Mutations in a nanobody against a bacterial DUF393 domain-containing protein

Target sequence: MPQIVYLPREELYPRYGYAQPSRQIAYVREDLPSCVKKFVTVHERYHLGDNAKWWFWREIRANIAGALKHPIGFMACVLMSLAPYRLKYYWQRIIGKTS

Starting nanobody (VHH): QVQLVESGGGSVQAGGSLRLSCAASGYPLYDLNVGWFRQAPGKEREGVAALSQLNGKPYYADSVKGRFTVSLDNAKNTVYLQMNSLKPEDTALYYCAAGEDLTKFRLSVEYYDYWGQGTQVTVSA

Folding the sequences together gives this model.
Amino acid sequence: MPQIVYLPREELYPRYGYAQPSRQIAYVREDLPSCVKKFVTVHERYHLGDNAKWWFWREIRANIAGALKHPIGFMACVLMSLAPYRLKYYWQRIIGKTS
Amino acid sequence: QVQLVESGGGSVQAGGSLRLSCAASGYPLYDLNVGWFRQAPGKEREGVAALSQLNGKPYYADSVKGRFTVSLDNAKNTVYLQMNSLKPEDTALYYCAAGEDLTKFRLSVEYYDYWGQGTQVTVSA
């Protein structure tokens, strides 16, 4: 049975969440707006069962799953991700400097 | 079960560099916190570097900050420790470690569940 664990911002920043398939735990940042937390929860829970090889495809599929269940949360998450620290995070992830 | 195999140890003169590798099998390392520890003869095992998966931040012992870098290659399921500006006091048996509880990620031995056999690093003056 998958668990959802809410953590303070400093334990997950700059991420919104993280999935740990080995323990079937999804971690979600507790300081997020309610609608965003719902989206992130579905997104990270999707990762617990996804075995796609490439991280890129795993993210696309998890985003689709979350957006279908929580479209308002998805849109809010997109807008929040325009913040400079999030753009920097995604840029670093694309060039391989962040896991 | 996670199995960890270290490599890359050896002898080097002071000021030199070595890169340690720790290949994991049985489980993907991105699903675990990873760390490097070392033990000199007659001393207790001490933490050197750790990488938290939850926030992606590395943590280093004060004695190695600025000289050592921990990194993870998910495609190869391998964690690295780049050791630069080596000193004779860095001489030790270096261990790779992995822990299942992602909320326990500092340099404490008790936070880690799986351990490698170790690789010897010797730094001569």

The site on the target included strand residues L7, Y18, Q20 and Y27, helical residues E11, L12, S22 and R23, and loop residue R15. The starting nanobody reached it with all three binding loops, CDR1, CDR2 and CDR3. Residues are numbered sequentially along each chain, not by an antibody scheme, and every mutation is in the binder. All structures and effects on binding described here came from computation, and none was measured.

Mutant 1. Y30K with L102F gave a poorer predicted binder than the starting design. In CDR1, Y30 had hydrogen-bonded through its backbone to target Y18, while L102 in CDR3 had packed against target Y18, Q20 and Y27. The mutant could not be placed reliably on the target. A rigid phenyl ring may have fitted less well than leucine, but the new charge at position 30 could also have been responsible.

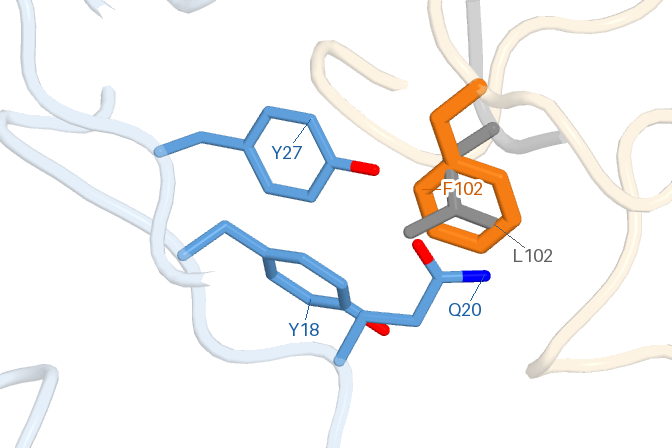
L102F beside target Y18, Q20 and Y27, with the old side chain in gray, the new one in orange and target residues in blue. Only one of the repeated predictions is pictured each time, with dashes for its possible hydrogen bonds; some don't hold up in repeat predictions, and the text doesn't count them.

Mutant 2. Combining Y30N, E100K and L102Y also made a poorer predicted binder, with an uncertain binding mode. Besides revisiting positions 30 and 102, this changed CDR3 residue E100, whose backbone had bonded to target Q20. Lysine put a positive charge near target R23, and tyrosine again brought a ring to the leucine's packing site. Either could have hurt.

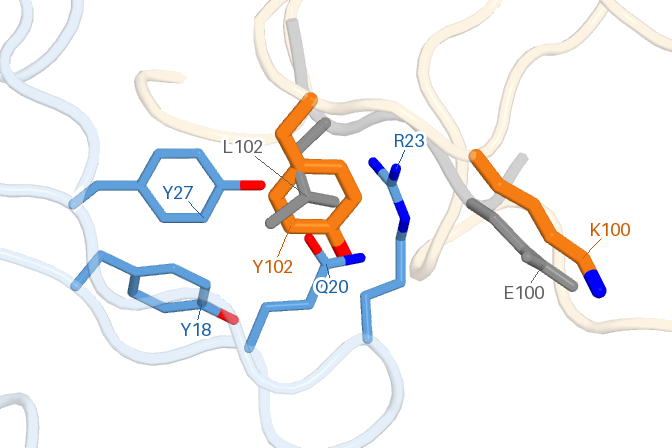
L102Y and E100K with target Y18, Q20, R23 and Y27.

Mutant 3. L54I alone was a poorer predicted binder. L54 in CDR2 had rested against target L12, Y18 and Y27, with its backbone hydrogen-bonded to R15, and no dependable complex emerged with isoleucine. The two residues are equally large and similarly hydrophobic, but isoleucine branches closer to the backbone. This patch therefore seemed sensitive to shape.

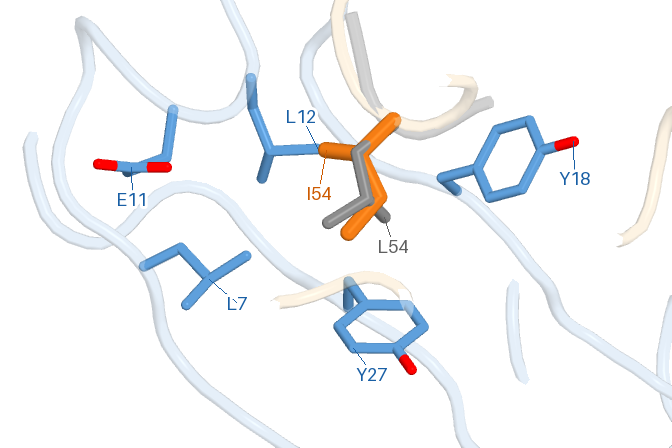
L54I among target L7, E11, L12, Y18 and Y27.

Mutant 4. The mutant carrying D31G, L54N and L102R was a poorer predicted binder. D31 in CDR1 had packed against target Q20 and S22, bonding to Q20 through its own backbone and to both the side chain and backbone of S22. Glycine removed that side chain, while asparagine and arginine put polar groups where leucines had covered aromatic surface. The position of the binder became uncertain, and the loss could not be assigned to one mutation.

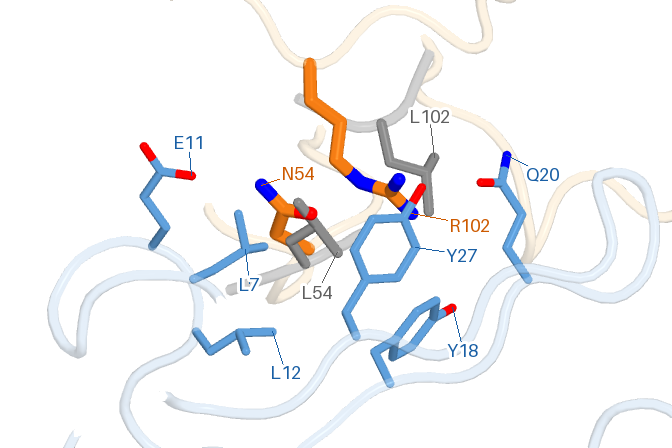
L54N and L102R, overlaid on the earlier design's pose, with target L12, Y18, Q20 and Y27.

Mutant 5. N55K and G56R, neighbours in CDR2, produced a poorer predicted binder without a well-defined complex. N55 had lain against target E11 and L12, and G56 had only grazed R15. Lysine might have been expected to suit the nearby glutamate, but any such benefit did not show. Arginine may have repelled target R15, or the loop may have needed the flexibility of glycine.

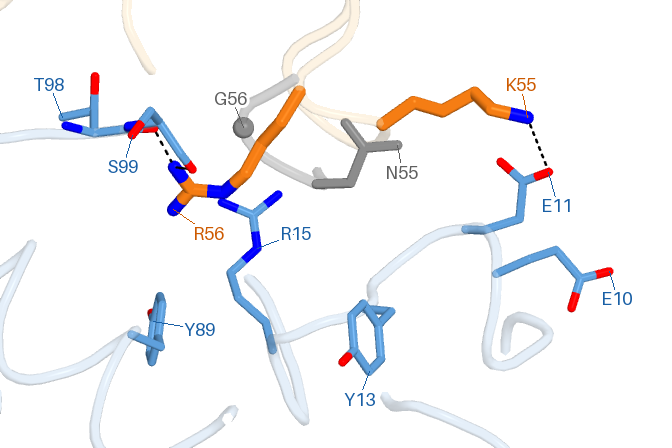
N55K and G56R near target E10, E11, Y13 and R15.

Mutant 6. With D31V as its only mutation, the nanobody was a poorer predicted binder and had no reliable placement. Valine is close to aspartate in size, but its side chain cannot accept hydrogen bonds. The result suggested that the polar contacts from position 31 to target S22 helped to hold the complex together.

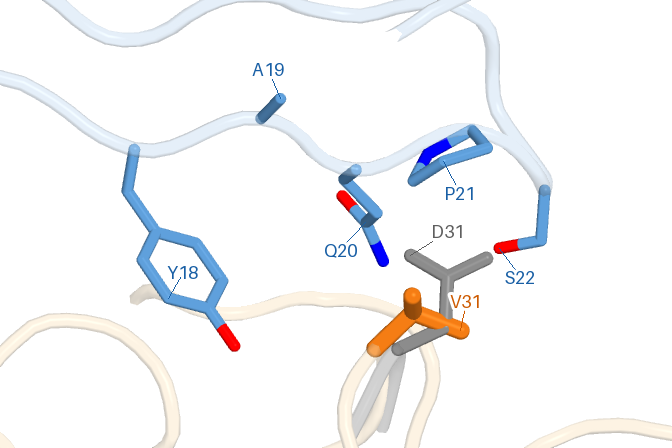
D31V, overlaid on the earlier design's pose, beside target Q20, P21 and S22.

Mutant 7. K57R, D101T and L102F together yielded a poorer predicted binder. K57 in CDR2 had made no lasting contact, whereas D101 in CDR3 had formed a salt bridge with target R23. Threonine gave up that charge pairing, and phenylalanine again replaced the leucine against target Y18, Q20 and Y27. These CDR3 mutations were the likelier causes, though the modelled complex was too uncertain to show it.

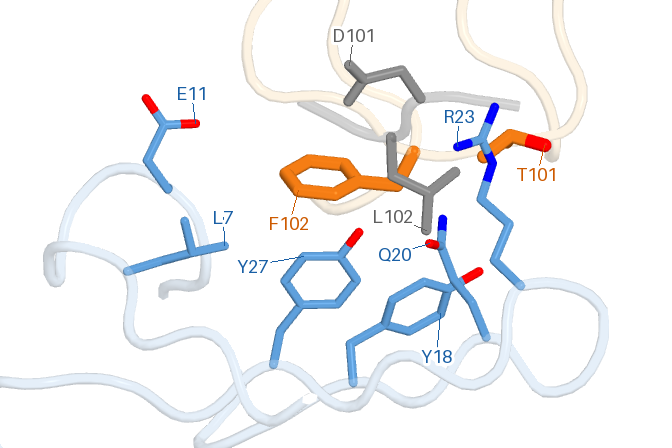
L102F and D101T with target Y18, Q20, R23 and Y27.

Mutant 8. Pairing D31Y with L54I led to a poorer predicted binder, again with no trustworthy binding mode. L54I had already been unfavorable alone. Tyrosine at position 31 did not compensate, perhaps because its hydroxyl, at the end of a bulky ring, could not reproduce the carboxylate's bonds to target S22.

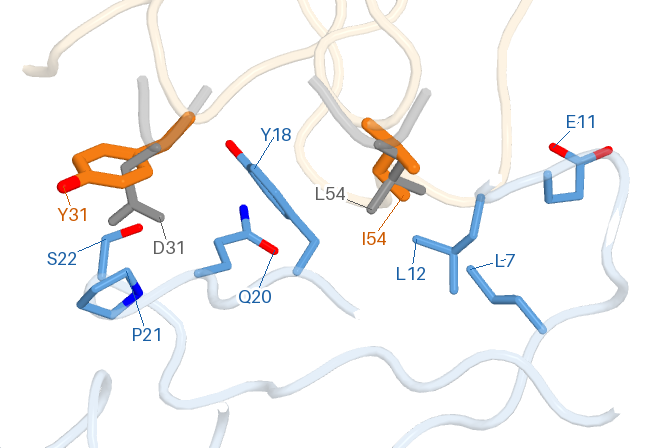
L54I and D31Y with target L12, Y18, Q20 and S22.

Mutant 9. Y30S alone was a better predicted binder and became the best design so far. Serine kept the backbone hydrogen bond to target Y18, so the tyrosine ring was not needed for that contact. No new contact explained the gain, although a small side chain may have let CDR1 settle more easily.

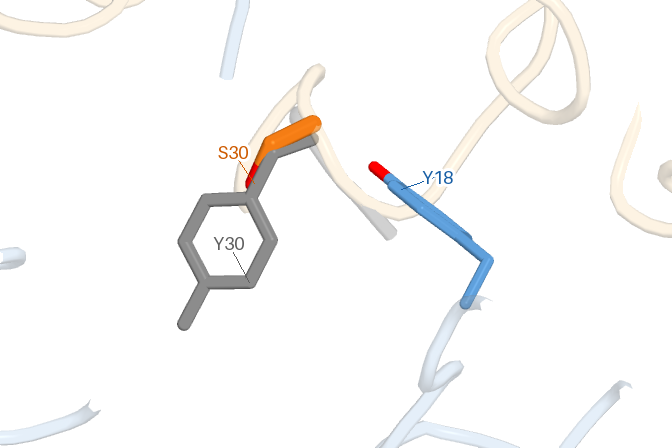
Y30S beside target Y18.

Mutant 10. Adding L54F and D101Q to the Y30S design made a much poorer predicted binder, which could not be positioned with confidence. Phenylalanine stayed hydrophobic but changed the size and shape of the group meeting target L12, Y18 and Y27. D101 had only brushed target R23 in the Y30S design, so L54F was the more likely culprit.

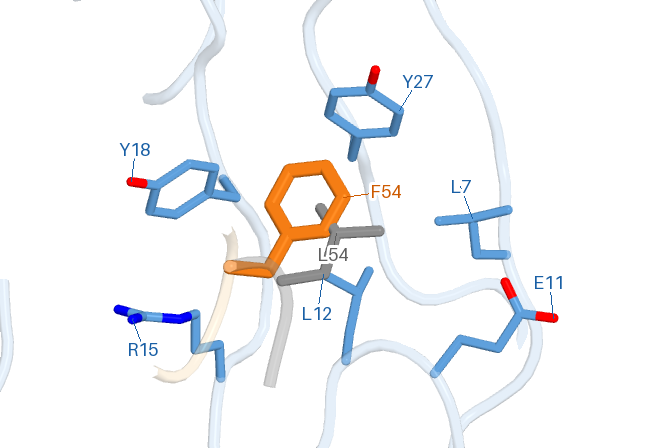
L54F, overlaid on the earlier design's pose, with target L12, R15, Y18 and Y27.

Mutant 11. E100L and F105V, both in CDR3, gave a better predicted binder, and both were kept alongside Y30S. The backbone of E100 had by now bonded to target Q20 and R23, and L100 did the same, showing that these bonds did not require an acidic side chain. Position 105 had no persistent target contact before or after. The contacts thus left the improvement unexplained.

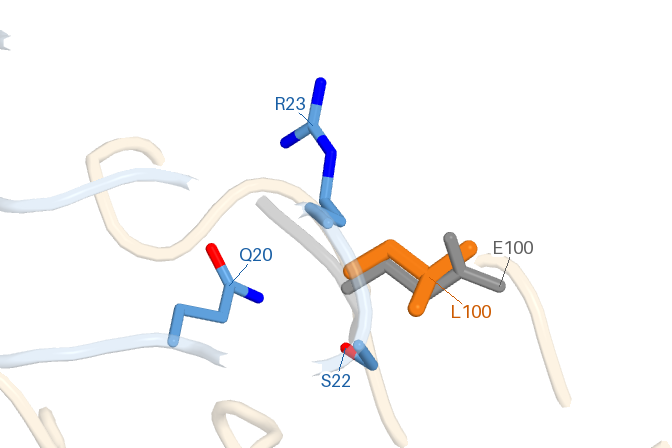
E100L near target Q20, S22 and R23.

Mutant 12. Y27R with L102P was a far poorer predicted binder than the best design so far, and its placement was unreliable. The binder's Y27, in CDR1, had packed against target S22, and arginine exchanged its ring for a flexible, charged chain. Proline at position 102 lacked leucine's reach toward target Y18, Q20 and Y27, and may also have distorted CDR3.

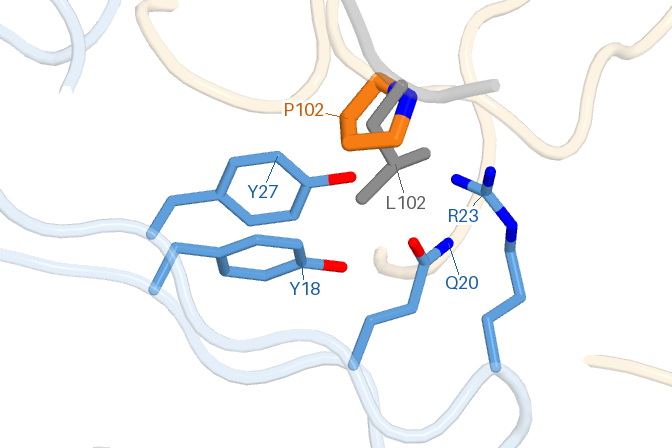
L102P with target Y18, Q20, R23 and Y27.

Mutant 13. Two tyrosines, introduced by L54Y and L100Y, made a much poorer predicted binder with no convincing complex. As in mutant 10, a ring replaced the leucine against target L12, Y18 and Y27, and may have been too bulky. Tyrosine at position 100 could in principle have kept the backbone bonds to target Q20 and R23, but its own effect was not isolated.

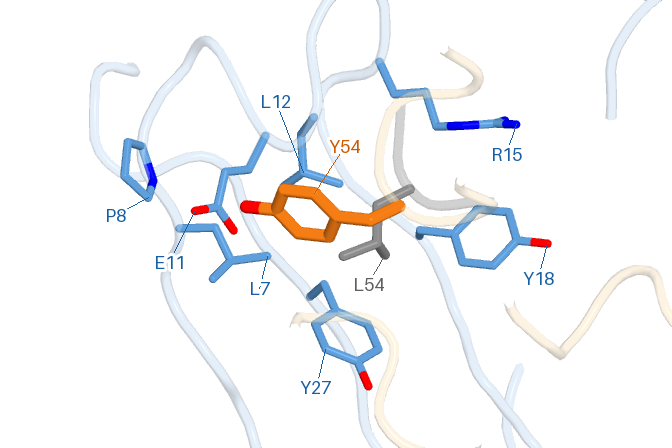
L54Y, overlaid on the earlier design's pose, with target L7, L12, R15, Y18 and Y27.

Mutant 14. A far poorer predicted binder came from L54D, L100A and L102F. Aspartate placed a negative charge on a largely hydrophobic patch close to target E11, which was probably costly. Alanine trimmed the residue whose backbone had held target Q20 and R23, and phenylalanine once more altered the packing at position 102. The binding mode was too uncertain to separate these effects.

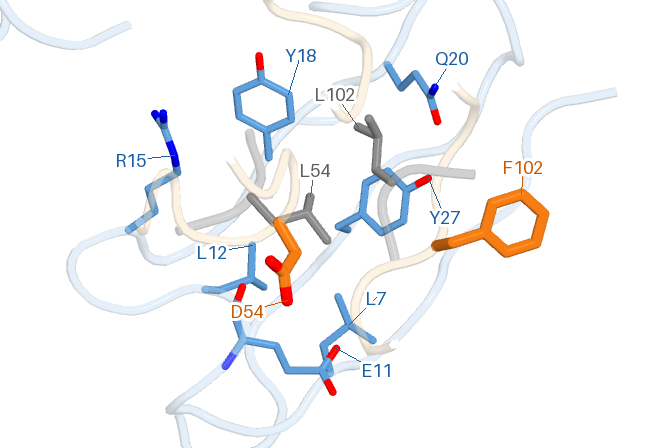
L54D and L102F, overlaid on the earlier design's pose, with target E11, L12, Y18, Q20 and Y27.

Mutant 15. Y27F, D31E and T103L formed a better predicted binder, and all three were carried forward. Binder F27 still packed against target S22, without the hydroxyl. E31 preserved the hydrogen bonds to target Q20 and S22, and its longer side chain now packed against Q20 and P21. In CDR3, T103 had touched target L7, while the larger, more hydrophobic L103 also reached target Y27. Binder Q53 in CDR2 gained a hydrogen bond to target S99 as well. Broader packing with intact polar contacts plausibly explained the gain, but no mutation could be credited alone.

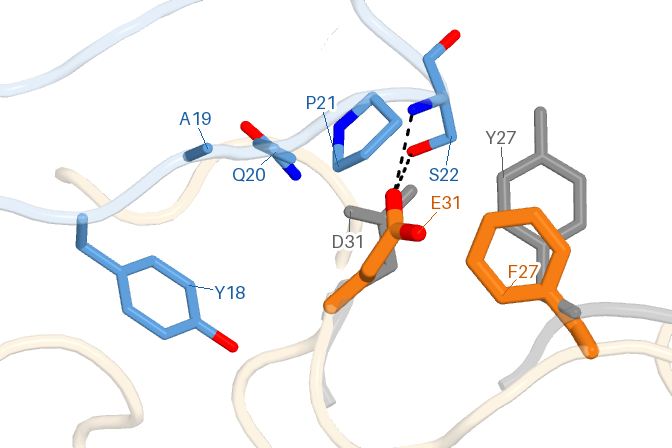
D31E and Y27F with target Y18, Q20, P21 and S22.

Mutant 16. E31L, L100F and L102R turned that design into a much poorer predicted binder, whose position on the target was unresolved. Leucine at position 31, like valine earlier, had no side-chain acceptor for target S22. Phenylalanine added bulk beside the backbone bonds of position 100, and arginine at position 102 replaced hydrophobic packing with a positive charge near target R23. Any of these may have contributed.

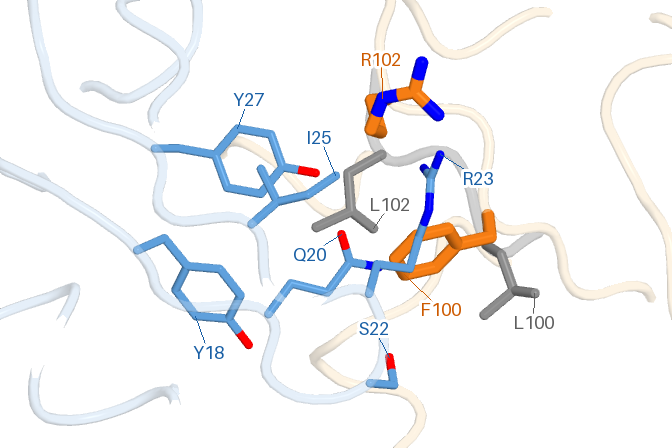
L102R and L100F, overlaid on the earlier design's pose, with target Y18, Q20, R23 and Y27.

Mutant 17. V34M in CDR1, S52A in CDR2 and R106G in CDR3 gave a better predicted binder, which became the best design so far. None of these positions held a steady contact with the target before or after mutation. An indirect effect on loop shape was possible, but the contacts offered no explanation.

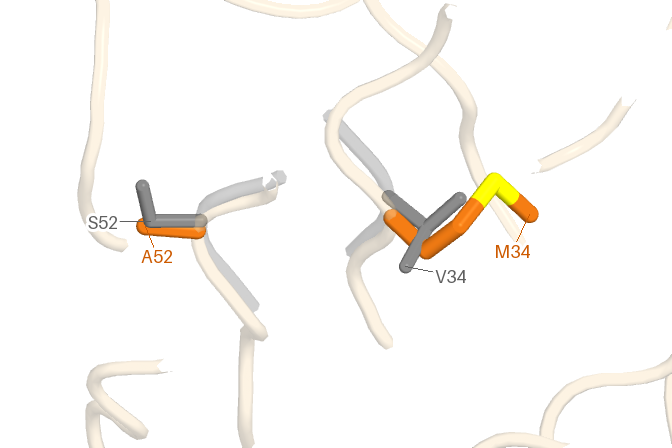
V34M and S52A, with no target residue close enough to be drawn.

Mutant 18. With S30Q, D101W and L102T, the nanobody was a far poorer predicted binder and lost its defined placement. D101 had both packed against target R23 and formed a salt bridge with it, and tryptophan could not supply the charge. Threonine was shorter and more polar than the leucine against target Y18, Q20 and Y27. Glutamine enlarged position 30, where only a backbone bond had been seen. Their separate effects remained unknown.

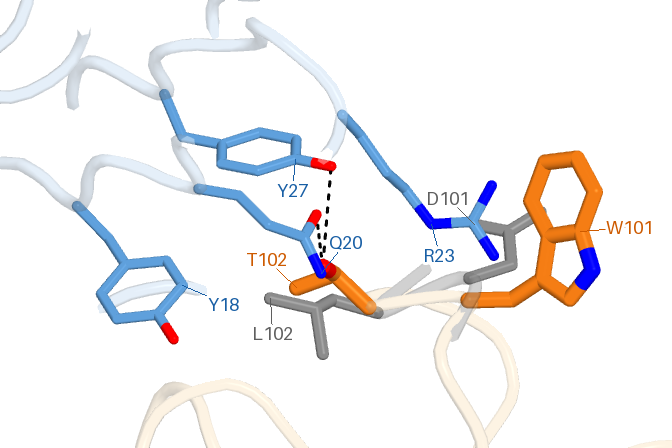
L102T and D101W with target Y18, Q20, R23 and Y27.

The best design overall was mutant 17, carrying Y27F, Y30S, D31E, V34M, S52A, E100L, T103L, F105V and R106G. It was a far better predicted binder than the start, although its modelled interface was only moderately confident.

Final sequence: QVQLVESGGGSVQAGGSLRLSCAASGFPLSELNMGWFRQAPGKEREGVAALAQLNGKPYYADSVKGRFTVSLDNAKNTVYLQMNSLKPEDTALYYCAAGLDLLKVGLSVEYYDYWGQGTQVTVSA

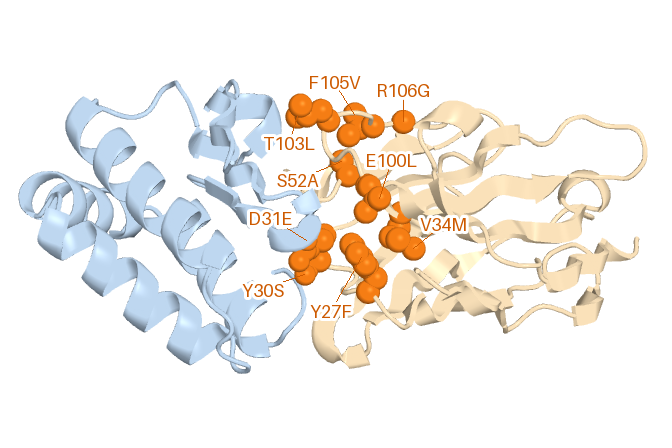
The whole final complex, with the target in pale blue, the binder in pale orange and side chains that differ from the start as orange spheres.

The predictions favored a binder that covered target L7, L12, Y18 and Y27 with leucines at positions 54, 102 and 103, and set a carboxylate at position 31 against target S22. Glutamate served there in the best design. Around this core they favored an aromatic ring at position 27 against S22, serine at position 30, and aspartate at position 101 paired with R23. Binder Q53 packed on target Y18 and bonded to R15 and S99, while binder N55 lay against E11 and L12 and bonded to the backbone of E10. Backbone hydrogen bonds from positions 30, 31, 53, 54 and 100 to target Y18, Q20, R15 and R23 completed the interface, with leucine accommodated at position 100.

The clearest things to avoid, each tested alone, were isoleucine at position 54 and valine in place of the acid at position 31. Every other replacement of L54, every replacement of L102 or D101, and the added positive charges at positions 55 and 56 also appeared only in poorer predicted binders. Those always came with other mutations, so the case against each was less certain.